# Replacements in an antibody Fv against a DUF1902 protein

The target is a DUF1902 domain-containing protein from Weeksellaceae.

Target sequence: MENITFWRYQIINKGTMETPFYGVHEVYIDEKTAKVIMWTEDPVALGNYEDIEELRSDLQKILSDIKKQPILLEPDLENDLER

Starting Fv, numbered sequentially along each chain: VH: EVQLVESGGGLVQPGGSLRLSCAASGFLFAFFYMNWVRQAPGKGLEWVGEILTSRRGGTTHYAESVKGRFTISRDDSKNSLYLQMNSLKTEDTAVYYCARLKDNIKYADEEERQKQPWGQGTTVTVSS VL: DIVMTQTPLSLSVTPGQPASISCKSSQSLVNSRGKIYLNWVLQKPGQSPQRLIYEASKRASGVPDRFSGSGSGTDFTLKISRVEAEDVGVYYCMQTYKLPTFGQGTKLEIK

Predicted complex (target, then binder):
């Protein structure tokens, strides 16, 4: 695989700065450019886990990831002009 | 370029089995929900089922008409989607399409956001 | 399951004239953030289906601006401002709010 994509949880604002609409999303990053190239359209659903420990682990990852990353404004992601 | 190519269609007797394949290229297949849609001769489009990503447990959902007889699977290392059809009936006769129907992933690139790829279809005929 | 009902099921139009297709869903297709899970799909004779409109009103890549979609909630409309010969085919509304379902299709013919 020539392109490397990794992902993390991150808060995306689907509203405006004045009327925000925050959600936790999966965000996919091109390792070479460090740019967000894809993200989930809807916020993550915390359901359909077959194991309670998987849910707990996912919640910990969500908290850890969103603390390390800025809140993204969705229009900025859609209008990113950098290569 | 984004492409989906189905294969494995053919003639099969009622009660038989058949496995369809869909080869994907030009997009990061592993991150997208994938679907099978069918079209009986002279009829409209009918959704057959979907498979979510491995991060979503590879969960599958099916139309009631095929539940228990059809199984959807995927192999992300081969960028491939599969439909295993068992206990086939004459009413399963159709062209079968693979498609990326849901926009579960949004692209930064505007041109990619607008795409909904469909394959060319593969024909399954169930006849005695 | 969400039932999608199209009217008319068949439409014969003189070239250059407008066309309008209605689609009604048995449940709202709008989520709490205002996203609308309604698509219009065209299948031209002998071809695979192709998306025309997503999110009720957004045109897919390469779709001429004579195609426009509107509506929200349960009532949706596809309009073609000036029908051309290349527009012949079957038009489907399709929802992805829940498990996908299609309308019955509307066959567009040139008279």

All structures and outcomes here come from computation, not experiment.

## Heavy Arg55Phe

The heavy Arg55Phe variant is predicted to bind more weakly than the starting Fv. In CDR-H2, the arginine forms a salt bridge with target Glu26 and a hydrogen bond to Tyr9. Phenylalanine can make neither and lies against target Trp7 and Tyr28, while heavy Ala108 loses its backbone bond to target Ile37. Aromatic packing seems a poor trade for the polar contacts, and the start remains the working design.

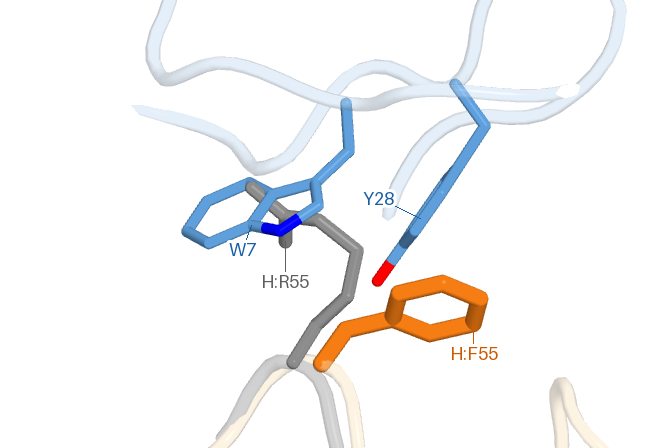
Heavy Arg55Phe, with the old binder laid onto the new pose, shows the old side chain in gray, the new in orange, and target Trp7 and Tyr28 in blue. Only one of the repeated predictions is pictured each time, with dashes for its possible hydrogen bonds; a bond that most other predictions lack is treated as absent in the text.

## Heavy Phe31Glu/Tyr107Arg/Ala108Asp and light Ser32Thr

In silico, these four replacements should lower affinity sharply. Heavy Phe31 and Tyr107 originally rest on target Met38, and heavy Ala108 on target Ile37; light Ser32 has no stable partner. The variant cannot be placed reliably. Putting charges against a hydrophobic patch is a likely cause, though no single replacement can be blamed.

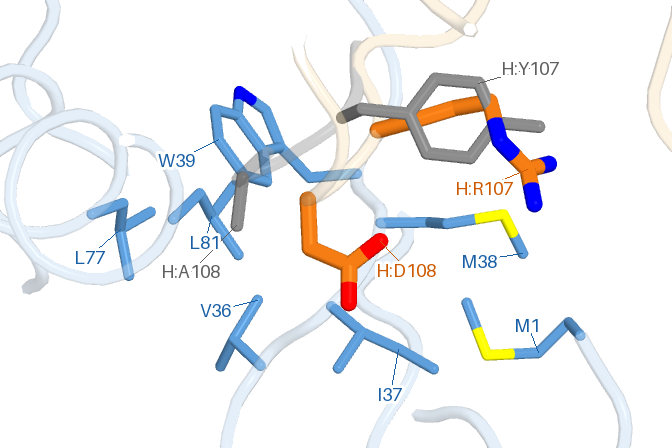
Heavy Ala108Asp and Tyr107Arg are shown with target Ile37, Met38, Trp39, Leu77 and Leu81.

## Heavy Leu28Lys/Arg55Leu/Arg56Ile/Ile105Thr

As far as predicted binding goes, this combination is severely detrimental. It removes both arginines that pair with target Glu26, and puts polar side chains at heavy 28 and 105, which help cover target Met38. No trustworthy pose emerges, so I can only infer that the combined loss of charge pairing and hydrophobic cover is too much.

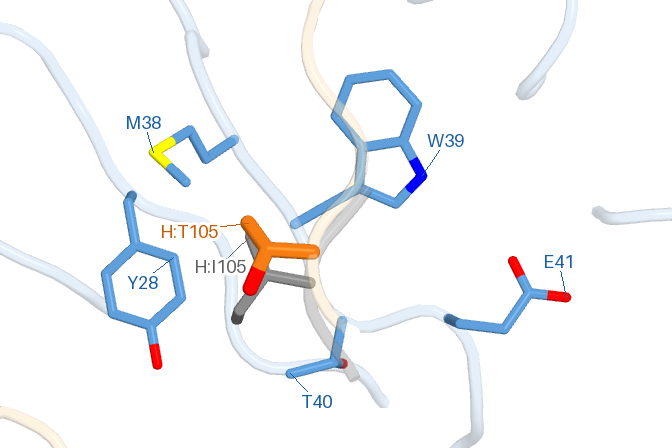
Heavy Ile105Thr is shown with target Tyr28, Met38 and Thr40.

## Heavy Leu28Tyr/Gly57Arg and light Lys35Arg/Ile36Thr

Together, these replacements make the Fv a stronger binder in the model. At heavy 28, in CDR-H1, leucine reaches only target Met38, whereas the larger tyrosine also meets Met1, Asn3, Thr5 and Ile37. Heavy Arg57 adds a salt bridge to target Glu54 where glycine had no lasting contact. Light Arg35 keeps the lysine's pairing with target Glu41, and light 36 stays out of the interface.

The heavy replacements look like the source of the gain, although neither is tested alone. All four enter the working design.

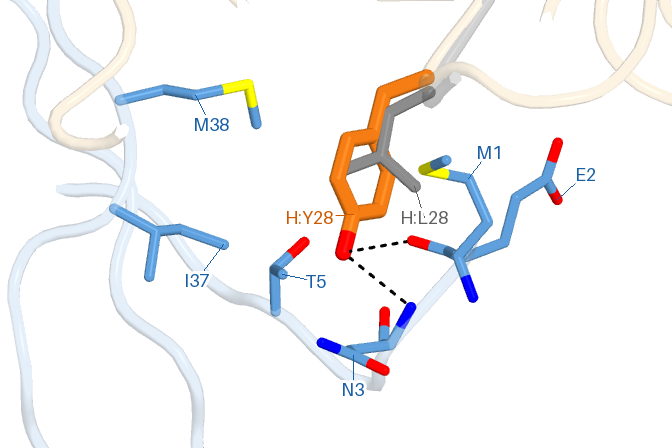
Heavy Leu28Tyr is shown with target Met1, Asn3, Thr5, Ile37 and Met38.

## Light Arg33Val

Computed binding of the light Arg33Val variant is on par with that of the working design. This CDR-L1 arginine lies against target Phe21 and hydrogen-bonds to the backbone of Lys14. Valine gives up the bond but touches both residues, suggesting that the positive charge is dispensable. The replacement is not kept.

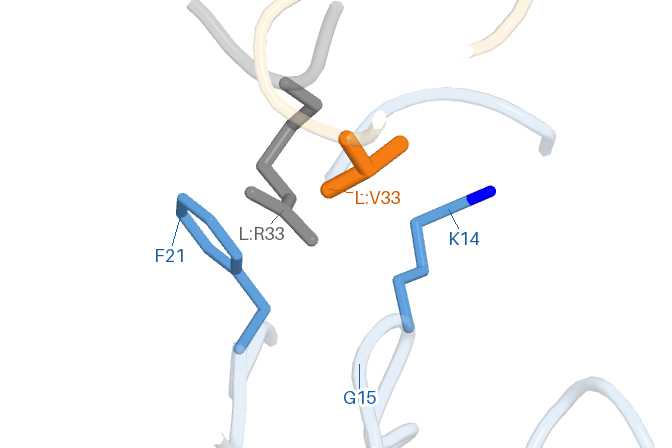
Light Arg33Val is shown with target Lys14, Gly15 and Phe21.

## Light Arg33Tyr

By the calculation, light Arg33Tyr should raise affinity. Tyrosine also forgoes the backbone hydrogen bond, but spreads across target Lys14, Phe21 and Pro43. Since valine removes the same charge without benefit, the ring's broader packing is the likelier explanation. Light Tyr33 joins the working design.

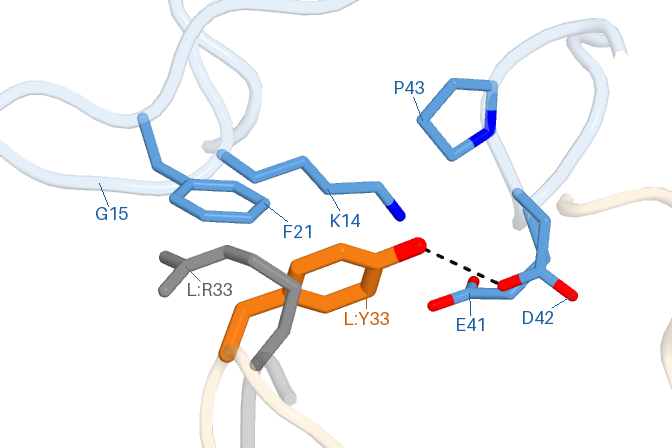
Light Arg33Tyr is shown with target Lys14, Phe21 and Pro43.

## Heavy Phe27Val

For predicted binding, heavy Phe27Val is neutral. Although this position adjoins heavy Tyr28, neither phenylalanine nor valine engages the target consistently, so there appears to be little to lose. The working design keeps phenylalanine.

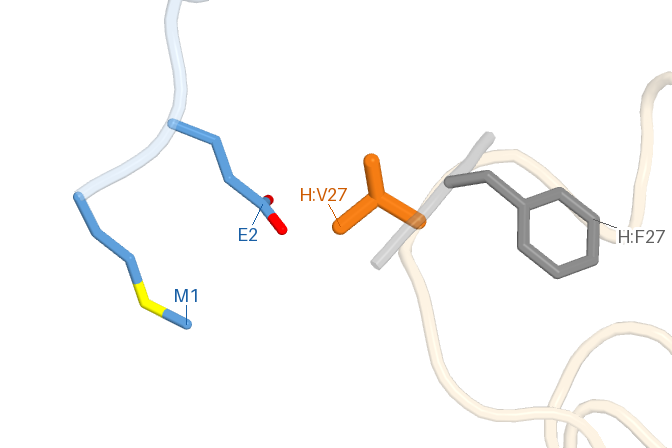
Heavy Phe27Val is shown with target Met1 and Glu2.

## Heavy Tyr28Asp/Arg55Ser/Asp103Thr and light Arg35Met

This set leaves the Fv a weaker binder in the model. Heavy Tyr28 covers target Met1 and Met38, while aspartate only grazes Met38. Heavy Ser55 hydrogen-bonds to target Glu26 and light Met35 still touches target Glu41, but both salt bridges are gone. Heavy 103 remains marginal. Heavy Arg56 picks up target Tyr9 and Asp58, which may cushion the loss, but the design is dropped.

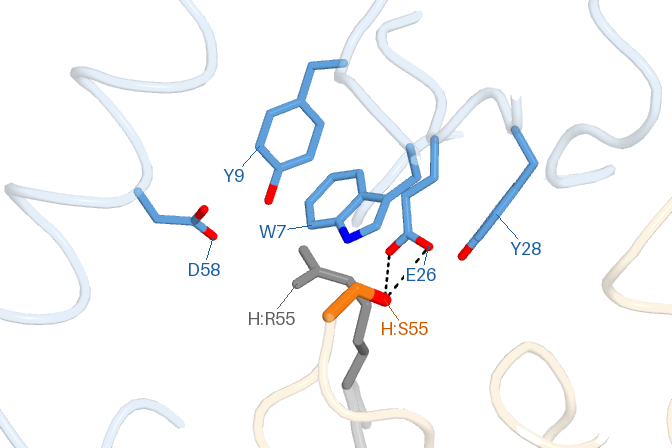
Heavy Arg55Ser is shown with target Trp7, Tyr9, Glu26 and Asp58.

## Heavy Tyr28Ala/Arg55Leu/Asp103Thr/Arg113Lys

This variant's predicted binding is far weaker than the working design's. Heavy Ala28 lets go of target Met1 and Met38, heavy Lys113 of target Glu78, and heavy Thr103 of a glancing contact with target Glu41. Heavy Leu55 settles on target Trp7 and Tyr28, as phenylalanine did, abandoning Tyr9 and Glu26. The losses probably add up, and none of the replacements is retained.

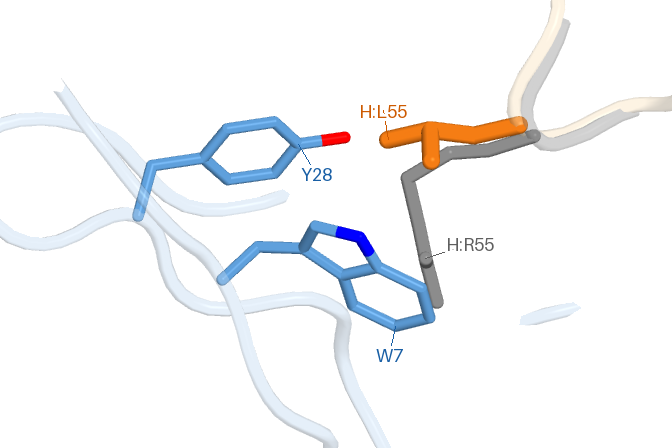
Heavy Arg55Leu is shown with target Trp7 and Tyr28, the old binder laid onto the new pose.

## Heavy Arg56Gln/Lys106Arg

In silico, heavy Arg56Gln/Lys106Arg should increase affinity. Heavy Gln56 surrenders a salt bridge to target Glu26, which heavy Arg55 still engages. In CDR-H3, Arg106 preserves the lysine's backbone bond and packing with target Trp39 and its salt bridges to Glu74 and Glu78, but no longer sits close to the positive target Lys14.

Reduced repulsion may help, although light Arg35 now approaches that same lysine. So may a new hydrogen bond from heavy Tyr28 to the backbone of target Ile4. The contacts do not settle which replacement matters, and both pass into the working design.

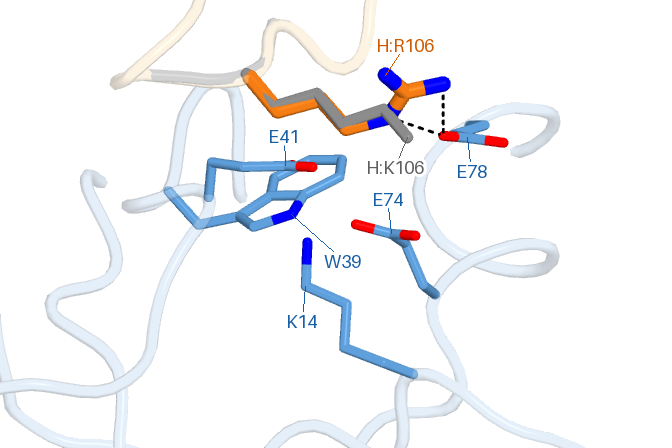
Heavy Lys106Arg is shown with target Lys14, Trp39, Glu74 and Glu78.

## Heavy Arg55Pro/Ala108Val

Where modelled binding is concerned, heavy Arg55Pro/Ala108Val is highly detrimental. Proline touches target Trp7 and Glu26 but loses the arginine's salt bridge and its bond to target Tyr9, and may also constrain the loop. Valine keeps the backbone bond to target Ile37 yet loses contact with Trp39. Heavy Tyr28 also slips off target Met1. The earlier results make me suspect the proline, but the valine could contribute, and neither is kept.

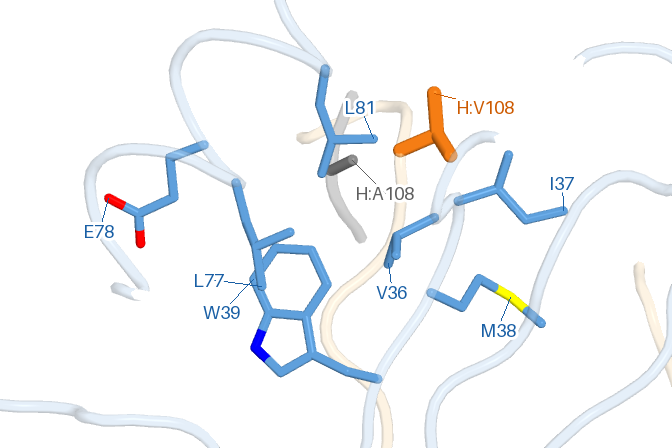
Heavy Ala108Val is shown with target Ile37, Trp39, Leu77 and Leu81.

## Heavy Tyr28Ile/Arg57Glu/Tyr107Leu and light Arg35His

These replacements render the Fv a much poorer binder by prediction. Heavy Tyr28 hydrogen-bonds to the backbone of target Met1, Asn3 and Ile4; isoleucine has no hydroxyl and merely brushes Met38. Heavy Glu57 loses target Asn48 and Glu54, unsurprisingly for an acid replacing the partner of another acid. Light His35 trades salt bridges with target Glu41 and Glu74 for a hydrogen bond to Glu41, while heavy Leu107 still covers target Met38. The working design stands.

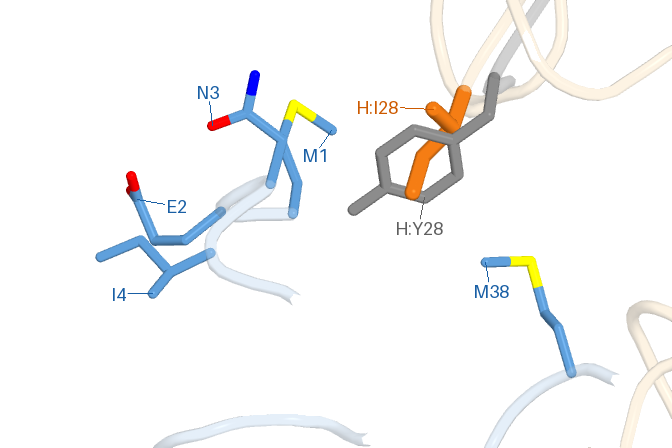
Heavy Tyr28Ile is shown with target Met1, Asn3, Ile4 and Met38.

## Heavy Tyr107Phe and light Asn31Arg

This double variant is expected to bind about as well as the working design. Phenylalanine sits on target Met38 just as tyrosine does, so the hydroxyl seems unnecessary. Light 31 goes from skimming target Glu41 to a salt bridge with Asp42, but light Tyr33 loses its hydrogen bond to target Glu41, perhaps cancelling the gain. Neither replacement is adopted.

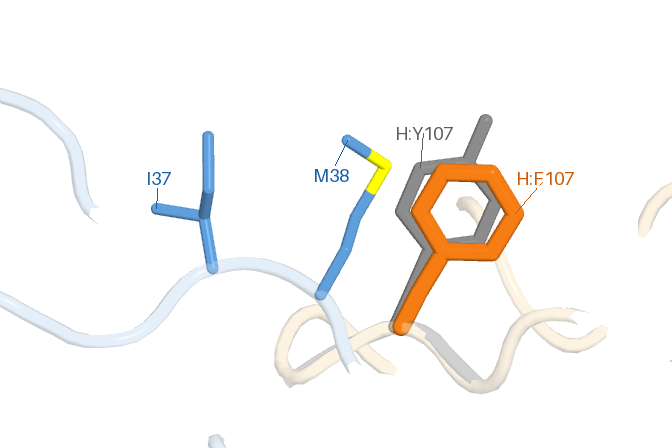
Heavy Tyr107Phe is shown with target Ile37 and Met38.

## Heavy Phe31Tyr and light Asn31Arg

According to the model, this pair should leave affinity essentially unchanged. Heavy Tyr31 keeps the ring's packing on target Tyr28 and Met38 and adds a hydrogen bond to Thr5, and light Arg31 again finds target Asp42. Meanwhile, heavy Tyr28 loses its bonds to the backbone of target Met1 and Ile4. This looks like an even exchange, and the pair is set aside.

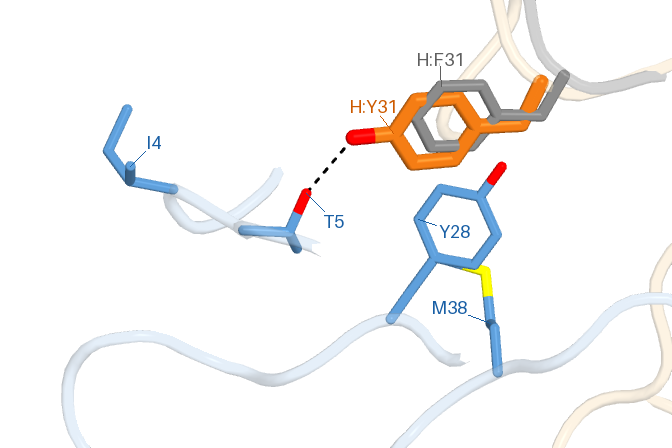
Heavy Phe31Tyr is shown with target Thr5, Tyr28 and Met38.

## Heavy Tyr107Phe/Lys115Pro and light Ser32Arg/Tyr37Lys

In terms of computed binding, these four replacements are neutral. Heavy Phe107 holds on to target Met38, and heavy 115 has no regular partner before or after. Light Arg32 meets target Phe21 more fully than serine does, while light Lys37 loses the tyrosine's hydrogen bond to target Glu41. Elsewhere, heavy Arg57 gains hydrogen bonds as heavy Tyr28 and Arg55 shed some. The effects apparently balance, and the working design is unchanged.

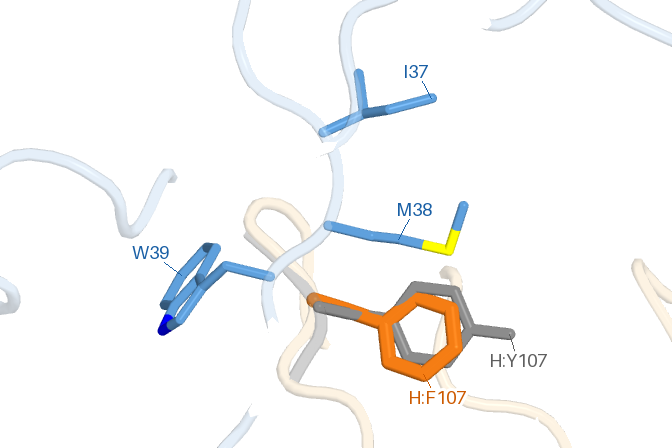
Heavy Tyr107Phe is shown with target Ile37, Met38 and Trp39.

## Heavy Gly26Asn/Tyr28Gly/Arg106Pro and light Tyr37Phe

This combination is predicted to make the Fv a far weaker binder. There is no dependable pose, so the reasoning rests on the old contacts. Proline at heavy 106 has no charge for target Glu74 and Glu78, and no amide hydrogen for backbone pairing with Trp39. Glycine at heavy 28 removes the ring that meets the target's N-terminus, and light Phe37 lacks a hydroxyl for target Glu41. Heavy Gly26 only grazed target Met1. Several causes are plausible, and the design is discarded.

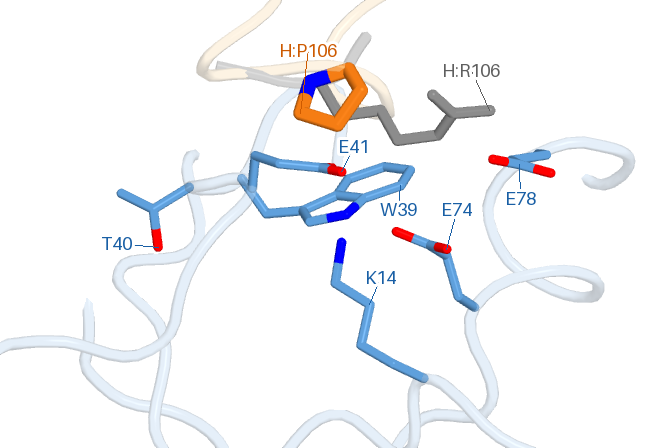
Heavy Arg106Pro, with the variant laid onto the earlier design's pose, is shown with target Trp39, Glu74 and Glu78.

## Heavy Tyr28Leu/Tyr107Ser and light Tyr33Arg/Thr36Ile

Modelled binding of this variant falls far below that of the working design. Three replacements restore starting residues: heavy Leu28 retains only target Met38, light Arg33 retains only target Phe21, and light Ile36 remains uninvolved. Heavy Ser107 just skims target Ile37 through Trp39, where tyrosine lay on Met38. Stripping out three aromatic rings probably explains the drop, and the working design keeps them.

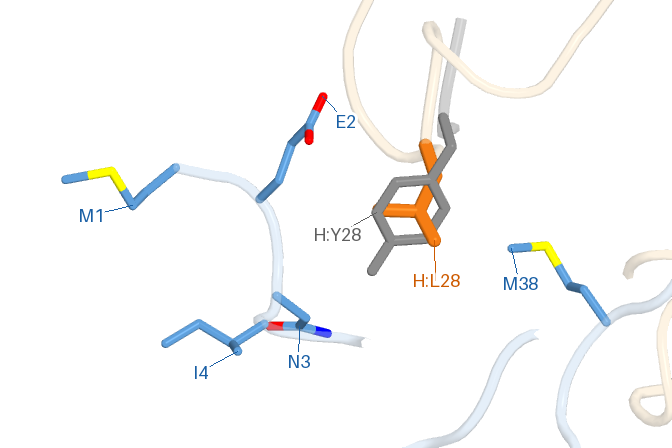
Heavy Tyr28Leu is shown with target Met1, Asn3, Ile4 and Met38.

## Light Asn31Arg

On its own, light Asn31Arg should not appreciably alter computed affinity. A faint contact with target Glu41 again gives way to a salt bridge with Asp42. However, light Tyr33 loses its bond to target Glu41, heavy Arg106 its bridge to target Glu74, and heavy Arg57 its bond to target Asn48. The new ion pair seems only to offset those losses, and it is not carried forward.

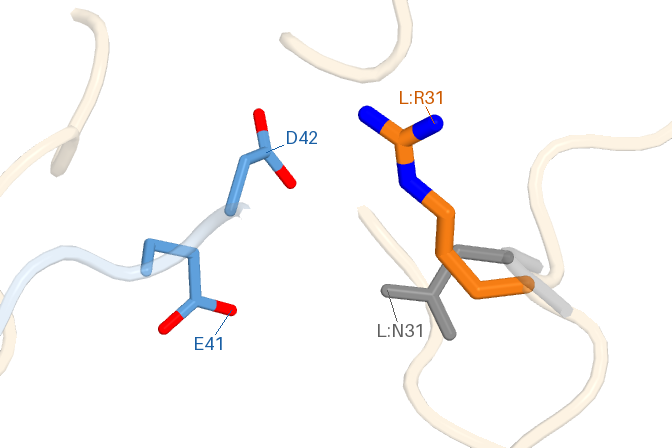
Light Asn31Arg is shown with target Glu41 and Asp42.

## Heavy Leu28Tyr/Arg56Gln/Gly57Arg/Lys106Arg and light Arg33Tyr/Lys35Arg/Ile36Thr

The best design overall carries these seven replacements. It is predicted to bind far better than the start, and its interface is modelled with confidence.

Final sequence: VH: EVQLVESGGGLVQPGGSLRLSCAASGFYFAFFYMNWVRQAPGKGLEWVGEILTSRQRGTTHYAESVKGRFTISRDDSKNSLYLQMNSLKTEDTAVYYCARLKDNIRYADEEERQKQPWGQGTTVTVSS VL: DIVMTQTPLSLSVTPGQPASISCKSSQSLVNSYGRTYLNWVLQKPGQSPQRLIYEASKRASGVPDRFSGSGSGTDFTLKISRVEAEDVGVYYCMQTYKLPTFGQGTKLEIK

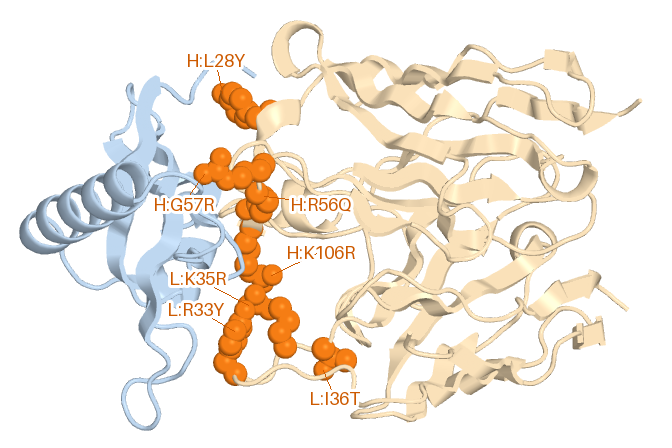
The whole final complex has the target in pale blue, the binder in pale orange, and side chains that differ from the start as orange spheres.

The predictions favor a CDR-H3 that runs along target residues 37 to 41, with heavy Asn104, Arg106 and Ala108 pairing backbone to backbone with target Glu41, Trp39 and Ile37. Around target Met38 they favor hydrophobic cover from heavy Tyr28, Phe31, Ile105 and Tyr107, and either phenylalanine or tyrosine appears acceptable at heavy 31 and 107. Tyrosine suits heavy 28, where it reaches the target's N-terminal backbone, and light 33, where it lies over target Lys14 and Phe21. Only the latter gain is isolated by a single replacement.

The target's glutamates call for positive partners: heavy Arg55 for Glu26, heavy Arg57 for Glu54, heavy Arg106 for Glu74 and Glu78, and light Arg35 for Glu41 and Glu74. A further arginine at light 31 brings no predicted benefit. Every design that removes heavy Arg55 or shrinks heavy Tyr28 fares worse, as do those with charges around target Met38 or proline at heavy 55 or 106. Most of that evidence comes from combined replacements, but the predictions favor avoiding all of these changes.